# Designing a nanobody against a Pseudooceanicola response regulator

The target is a response regulator from Pseudooceanicola, or possibly one domain of it: MARILLMEDEVDQAVMLSLIIEKRGHQVDIAASADEAIAKADATAYDLVITDLFVQQKGVQVGSGGLRLIGFLRNGTRTGPVATERSVPIIAMSGVLGGPSEGHFLKIAETTGANIRLEKPVPPQKLHAAIDDLLKG

The starting nanobody, numbered sequentially along its chain: EVQLVESGGGLVQPGGSLRLSCTASGMSPFWDALGWYRQAPGNQRELAATITIFGRTAYADSVKGRFTISRDKNTVYLQMNSLKPEDTAVYYCHLFQIGEDDGYETYWGQGTQVTVSS

Folding the sequences together gives this model.
């Protein structure tokens, strides 16, 4: 049993992903934004972080939230104790990559410290395998 | 085969209340989430509220604080308070389940009209 932080701003996707995680016996907390996710990681020691790289804003994808969360976890300035370790395993998720800007964000996620990349829609078995793999190490 | 039986829609004035219900039945009674999506004319169908088998509730931002979803066995209820004209839509009961092979399965009710007009 692990405690997992999931950053996903689309409510129906967050519920679907949380069900996949919970059915395998893990506990999941959901954050809808990078600010919320950072606050949770600061207060609670998570064993794994799963984050979407893109968020919708007025129907347009914007790609800064997940990268900001990854950057905070790996390299963020901390003024006091932070419960979640800098080394926490991170799964980054993205939608169908059709343009250079989406590929650019995936490269940045890899460079800044995501451990695994998954392309949405993420099959339940693939998500479980990624979680299991990262929790072994 | 899963069947969803919805009730509770209707016409109401702004500020009023309605209570929707949806009962899941059939040869596959197992479900992971049960709730409502809604579709206004000219719009895409969007989540309104759902509750999971683990008790997690989720709401669209536009209905938070006004709608409350609750569960009694295979029936879910949506209490809709402080209704606004923009809540006017067809509300569809939605059942979601993760299959034995980790595939996704979804089922939809027939829809019930909710109309909020002065």

All structures and binding effects here are model predictions, and experiments might show something different.

## Round 1: arginine 56 to serine

Problem: The binder's Arg56, in CDR2, forms a salt bridge with target Glu22, hydrogen-bonds to the Val28 backbone and lies against Ser18 and Ile30. If we introduce serine, should we expect improvement?

Solution: No, expect a steep decline. The model cannot place the variant reliably, probably because short, neutral serine replaces neither arginine's reach nor its charge.

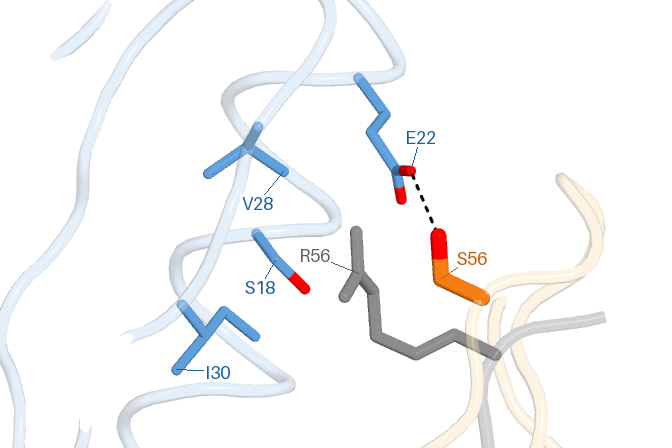
Arginine 56 to serine beside target Ser18, Glu22, Val28 and Ile30, with the old side chain gray, the new one orange and target residues blue. In every panel, a dashed line is a polar contact in that particular model; the description keeps to bonds found in a majority of the models.

## Round 2: tyrosine 104 to lysine

Problem: In CDR3, Tyr104 rests on target Met16, Ile20 and Pro124 and hydrogen-bonds to the Val122 backbone. Would the lysine variant be a stronger or weaker candidate?

Solution: Neither; predicted binding seems equivalent, so the starting design remains the current lead. Lysine keeps only the Met16 contact, suggesting that the ring and its hydrogen bond are dispensable.

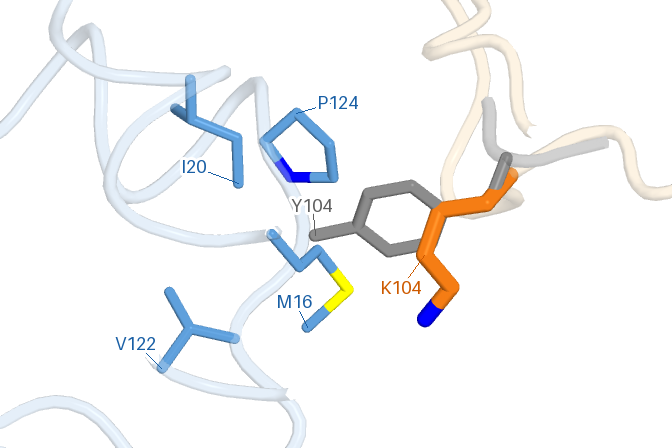
Tyrosine 104 to lysine, with target Met16, Ile20, Val122 and Pro124.

## Round 3: threonine 106 to histidine

Problem: Thr106, in CDR3, has no lasting contact with the target. What is histidine likely to do to binding?

Solution: Likely enhance it, and this variant becomes the current lead. His106 only grazes target Met16, but the binder's Ile98 now reaches target Pro124. The benefit may come indirectly, through the way the loop settles.

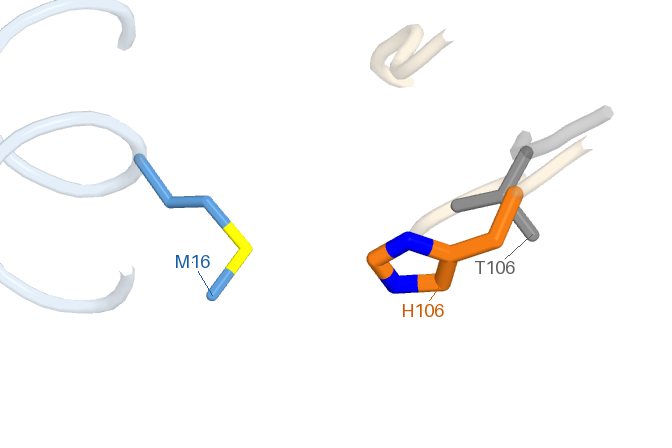
Threonine 106 to histidine, with target Met16.

## Round 4: threonine 50 to serine, isoleucine 98 to leucine, aspartate 102 to arginine

Problem: Thr50 in CDR2 meets target Val15. In CDR3, Ile98 covers target Ile20 and Pro124, while Asp102 touches Pro124 and Gln125 and hydrogen-bonds to the latter's backbone. How does this variant stack up against the current lead?

Solution: Behind it in predicted binding. Leu98 adds target Leu19, but Ser50 scarcely reaches Val15, Arg102 loses hold, and the binder's Tyr104 drops its hydrogen bond. The lost methyl at 50 or reversed charge at 102 could be responsible.

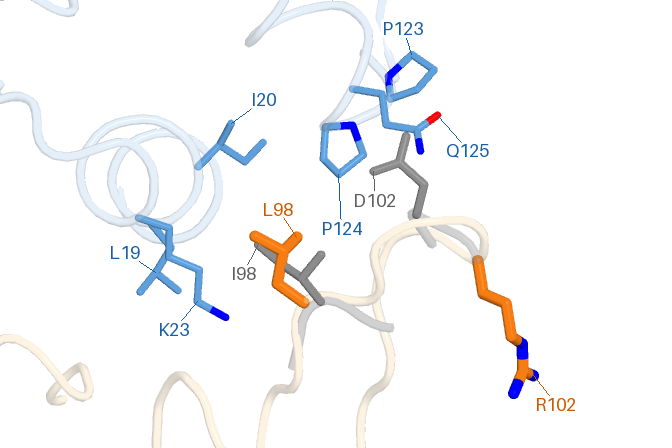
Isoleucine 98 to leucine and aspartate 102 to arginine, with target Leu19, Ile20, Lys23 and Pro124.

## Round 5: tyrosine 59 to aspartate, phenylalanine 96 to tyrosine, tyrosine 104 to lysine

Problem: Tyr59 in CDR2 brushes target Val11, and Phe96 in CDR3 sits on target Met16 and Leu19. Tyr104 meets target Ile20, Pro124 and the Val122 backbone. Would these swaps be expected to raise or lower binding?

Solution: Lower it sharply, most likely, and no dependable pose emerges. Lys104 was tolerated alone earlier, so suspicion falls on the charge at 59 or the hydroxyl at 96, both near nonpolar surface.

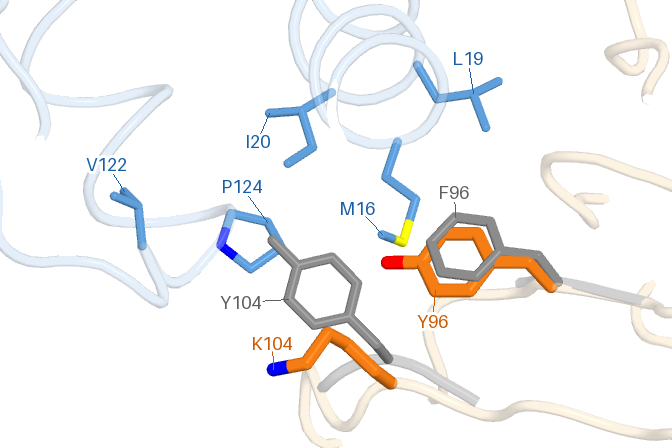
Tyrosine 104 to lysine and phenylalanine 96 to tyrosine, laid onto the earlier design's pose with target Met16, Leu19, Ile20 and Pro124.

## Round 6: phenylalanine 54 to histidine, arginine 56 to tyrosine, aspartate 102 to threonine

Problem: Phe54, in CDR2, lies across target Leu19, Glu22 and Lys23. Arg56 bonds to target Glu22 and Val28, and Asp102 to target Gln125. If we introduce these swaps, should we expect improvement?

Solution: No, expect a large decline. His54 only skims Leu19 and Glu22, Tyr56 makes no stable contact, and Thr102 touches Gln125 without the hydrogen bond. Smaller contacts shift elsewhere, but the weakened CDR2 grip is the likeliest cause.

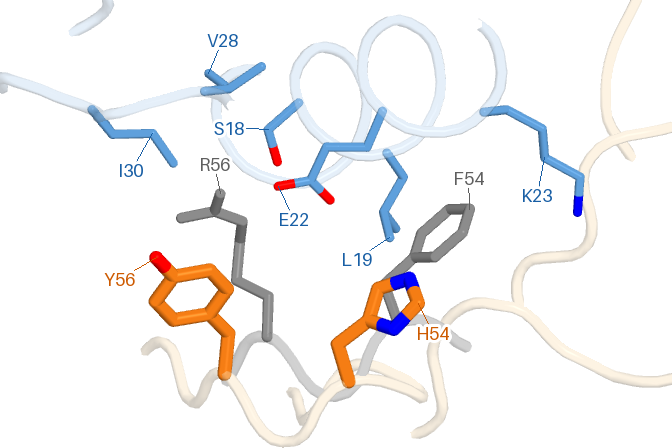
Arginine 56 to tyrosine and phenylalanine 54 to histidine, with target Leu19, Glu22, Lys23 and Val28.

## Round 7: aspartate 32 to asparagine, phenylalanine 96 to tryptophan, isoleucine 98 to tryptophan

Problem: Asp32, in CDR1, touches target Leu19 and forms a salt bridge with Lys23. Phe96 covers target Met16 and Leu19, and Ile98 covers Ile20 and Pro124. Would this variant be a stronger or weaker candidate?

Solution: Much weaker, the prediction suggests, and its placement is uncertain. Asparagine cannot form the salt bridge, and the tryptophans may crowd the target's helix.

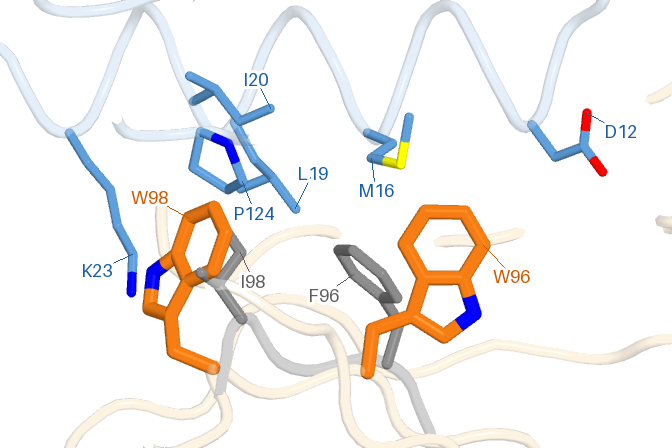
Isoleucine 98 and phenylalanine 96 to tryptophan, with target Met16, Leu19, Ile20 and Pro124.

## Round 8: threonine 52 to isoleucine, isoleucine 53 to valine, tyrosine 59 to asparagine

Problem: In CDR2, Thr52 presses on target Leu19, while Ile53 and Tyr59 lightly touch target Leu19 and Val11, respectively. What are these swaps likely to do to binding?

Solution: Likely diminish it greatly; the model finds no convincing complex. The modest old contacts do not explain this. Perhaps position 52 has little spare room, or Tyr59's ring supports the loop.

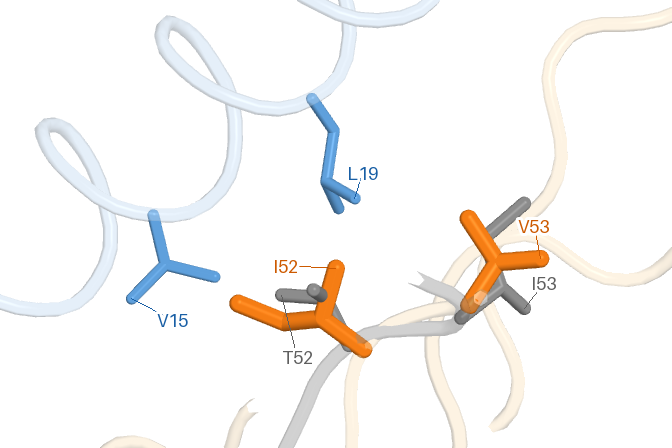
Threonine 52 to isoleucine and isoleucine 53 to valine, with target Val15 and Leu19.

## Round 9: phenylalanine 30 to asparagine, threonine 52 to arginine, arginine 56 to isoleucine

Problem: Phe30, in CDR1, makes no steady contact. Thr52 meets target Leu19, and Arg56 bonds to target Glu22 and Val28. How does this variant stack up against the current lead?

Solution: Far behind in predicted binding, without a trustworthy pose. Losing Arg56 may suffice, as in round 1, and a long, charged residue beside Leu19 could add to the cost.

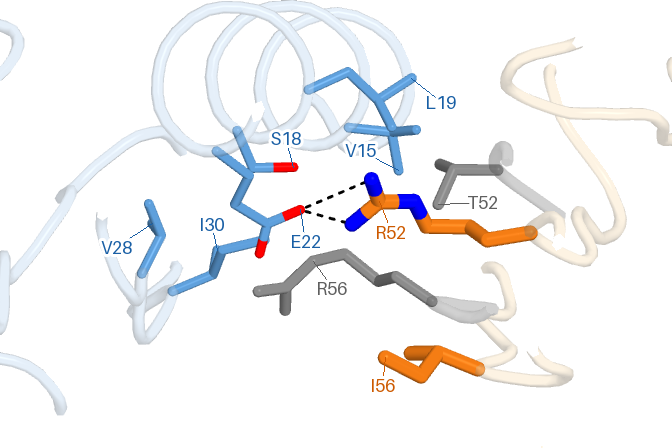
Arginine 56 to isoleucine and threonine 52 to arginine, with target Leu19, Glu22, Val28 and Ile30.

## Round 10: aspartate 32 to glutamate, phenylalanine 54 to valine, aspartate 102 to asparagine

Problem: Asp32 pairs with target Lys23, Phe54 spans target Leu19, Glu22 and Lys23, and Asp102 hydrogen-bonds to target Gln125. Would these swaps be expected to raise or lower binding?

Solution: Lower it greatly, most likely, with the binder's position left unresolved. Valine probably cannot cover what the ring did, and glutamate's extra length may misplace its charge.

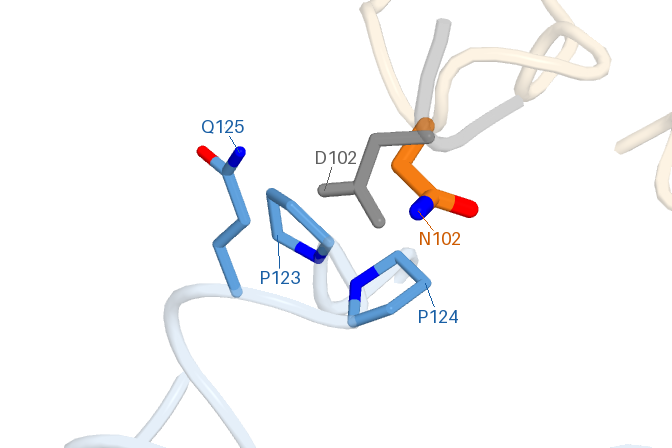
Aspartate 102 to asparagine, with target Pro123, Pro124 and Gln125.

## Round 11: alanine 58 to phenylalanine, glycine 99 to phenylalanine, aspartate 101 to tyrosine

Problem: Ala58, in CDR2, just reaches target Val11 and Val15. Gly99 and Asp101, in CDR3, have no regular target partners. If we introduce these rings, should we expect improvement?

Solution: Yes, improvement is expected, and all three swaps join the current lead. Phe58 spreads over target Val11, Ala14, Val15 and Ile30, Phe99 grazes Pro124, and Tyr101 meets Gln125. The binder's Asp102 releases target Gln125, while its Glu100 engages that residue and hydrogen-bonds to target His128. Either the added nonpolar burial or the rearranged CDR3 could explain the gain.

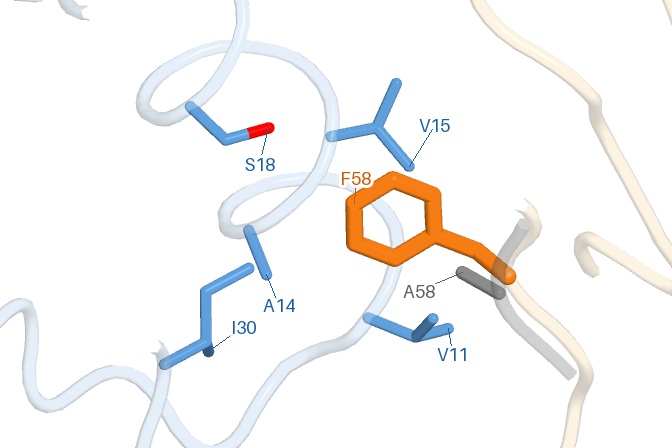
Alanine 58 to phenylalanine, with target Val11, Ala14, Val15 and Ile30.

## Round 12: threonine 57 to leucine, phenylalanine 96 to leucine, tyrosine 104 to leucine

Problem: Thr57, in CDR2, has no consistent contact. Phe96 rests on target Met16 and Leu19, and Tyr104 meets target Met16, Ile20, Pro124 and the Val122 backbone. Would this variant be a stronger or weaker candidate?

Solution: Stronger, it seems from the prediction, so the leucines enter the current lead. Leu57 still has no steady partner, Leu96 only brushes Leu19, and Leu104 keeps just Met16. These reduced contacts do not explain the gain.

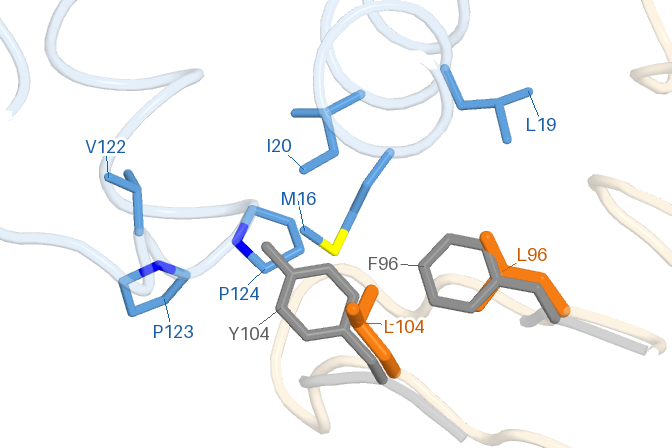
Tyrosine 104 and phenylalanine 96 to leucine, with target Met16, Leu19, Ile20 and Pro124.

## Round 13: threonine 52 to methionine, phenylalanine 58 to leucine, phenylalanine 99 to arginine

Problem: Thr52 sits against target Leu19, Phe58 covers target Val11, Ala14, Val15 and Ile30, and Phe99 skims target Pro124. What are these swaps likely to do to binding?

Solution: Likely diminish it severely, and the modelled pose becomes unreliable. Methionine may overfill position 52, or leucine may cover less than the ring at 58, though Arg99 could also contribute.

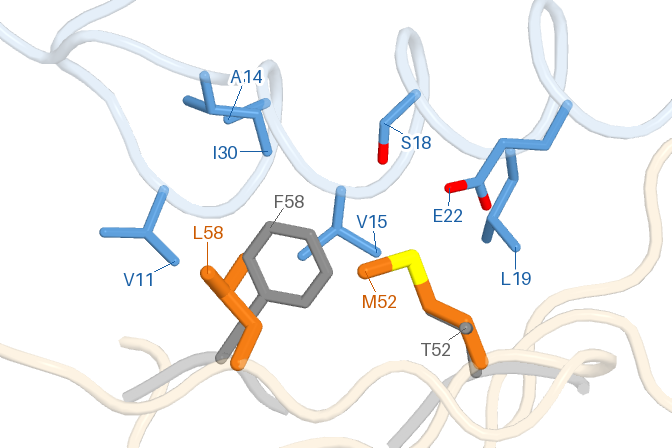
Phenylalanine 58 to leucine and threonine 52 to methionine, with target Val11, Val15, Leu19 and Ile30.

## Round 14: isoleucine 53 to tyrosine

Problem: Ile53 makes glancing contact with target Leu19. How does the tyrosine variant stack up against the current lead?

Solution: Behind it in predicted binding. Tyr53 loses that contact, although the binder's Ile98 backbone gains a hydrogen bond to target Lys23. The larger ring may disturb CDR2.

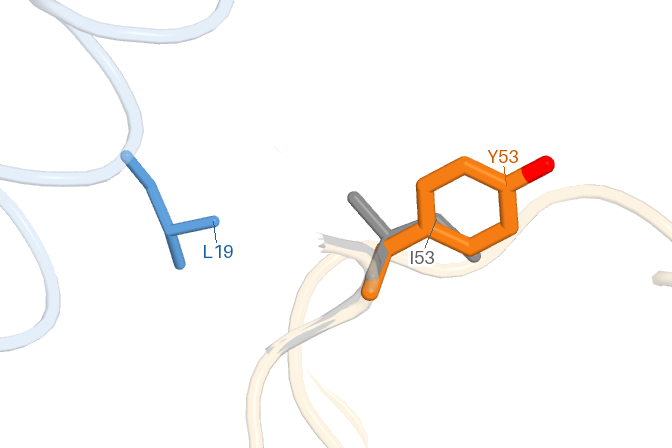
Isoleucine 53 to tyrosine, with target Leu19.

## Round 15: tyrosine 59 to phenylalanine

Problem: Tyr59 lightly touches target Val11. Would phenylalanine be expected to raise or lower binding?

Solution: Neither; predicted binding is about the same, and the current lead stays. Phe59 makes the same light contact, so the hydroxyl appears unnecessary.

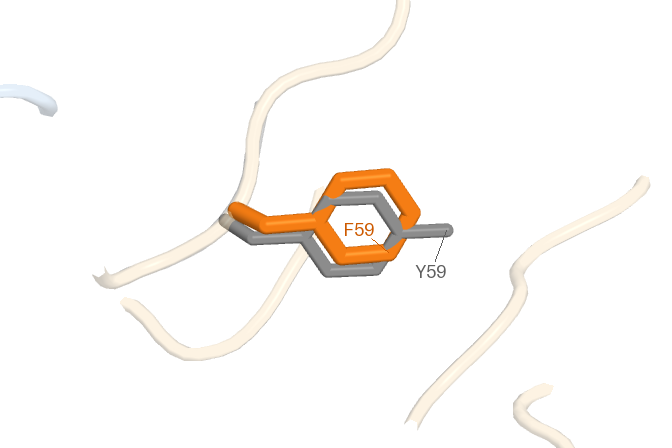
Tyrosine 59 to phenylalanine, with no target residue close enough to draw.

## What the predictions favor

The best design comes from round 12 and carries Leu57, Phe58, Leu96, Phe99, Tyr101, Leu104 and His106. It is predicted to bind far better than the start, with a confidently modelled interface.

Its sequence: EVQLVESGGGLVQPGGSLRLSCTASGMSPFWDALGWYRQAPGNQRELAATITIFGRLFYADSVKGRFTISRDKNTVYLQMNSLKPEDTAVYYCHLLQIFEYDGLEHYWGQGTQVTVSS

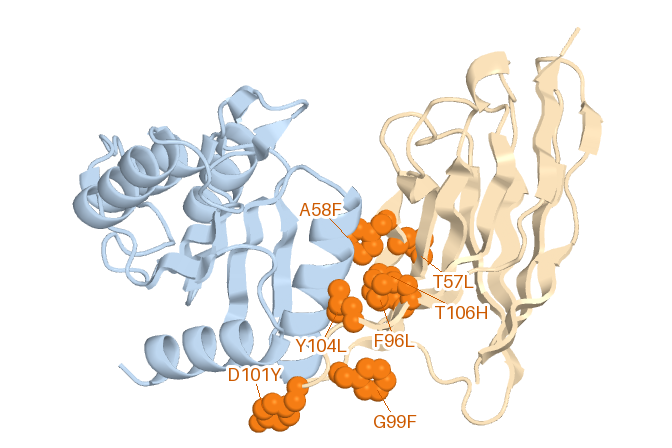
The final complex, with the target pale blue, the binder pale orange and the changed side chains as orange spheres.

The predictions favor covering the target's nonpolar helical face. Binder Leu47 and Thr50 meet target Val11 and Val15, respectively, and an aromatic at 58 extends that cover to Ala14 and Ile30. Compact Thr52, aromatic Phe54 and aliphatic Ile98 surround target Leu19.

Around this patch, the target appears to want complementary polar partners. Binder Arg56 serves Glu22 and the Val28 backbone, and has the clearest individual support. Binder Asp32 pairs with target Lys23, while Glu100 and Tyr101 engage Gln125, with Glu100 also reaching His128. Histidine is favored at binder position 106, and position 104 needs no ring.

The predictions discourage removing Arg56 or placing tyrosine at 53. More tentatively, since these swaps came only in groups, avoid enlarging Thr52, replacing Asp32 or the rings at 54, 58 and 59 with the non-equivalent side chains tried here, and adding bulk at 96 and 98.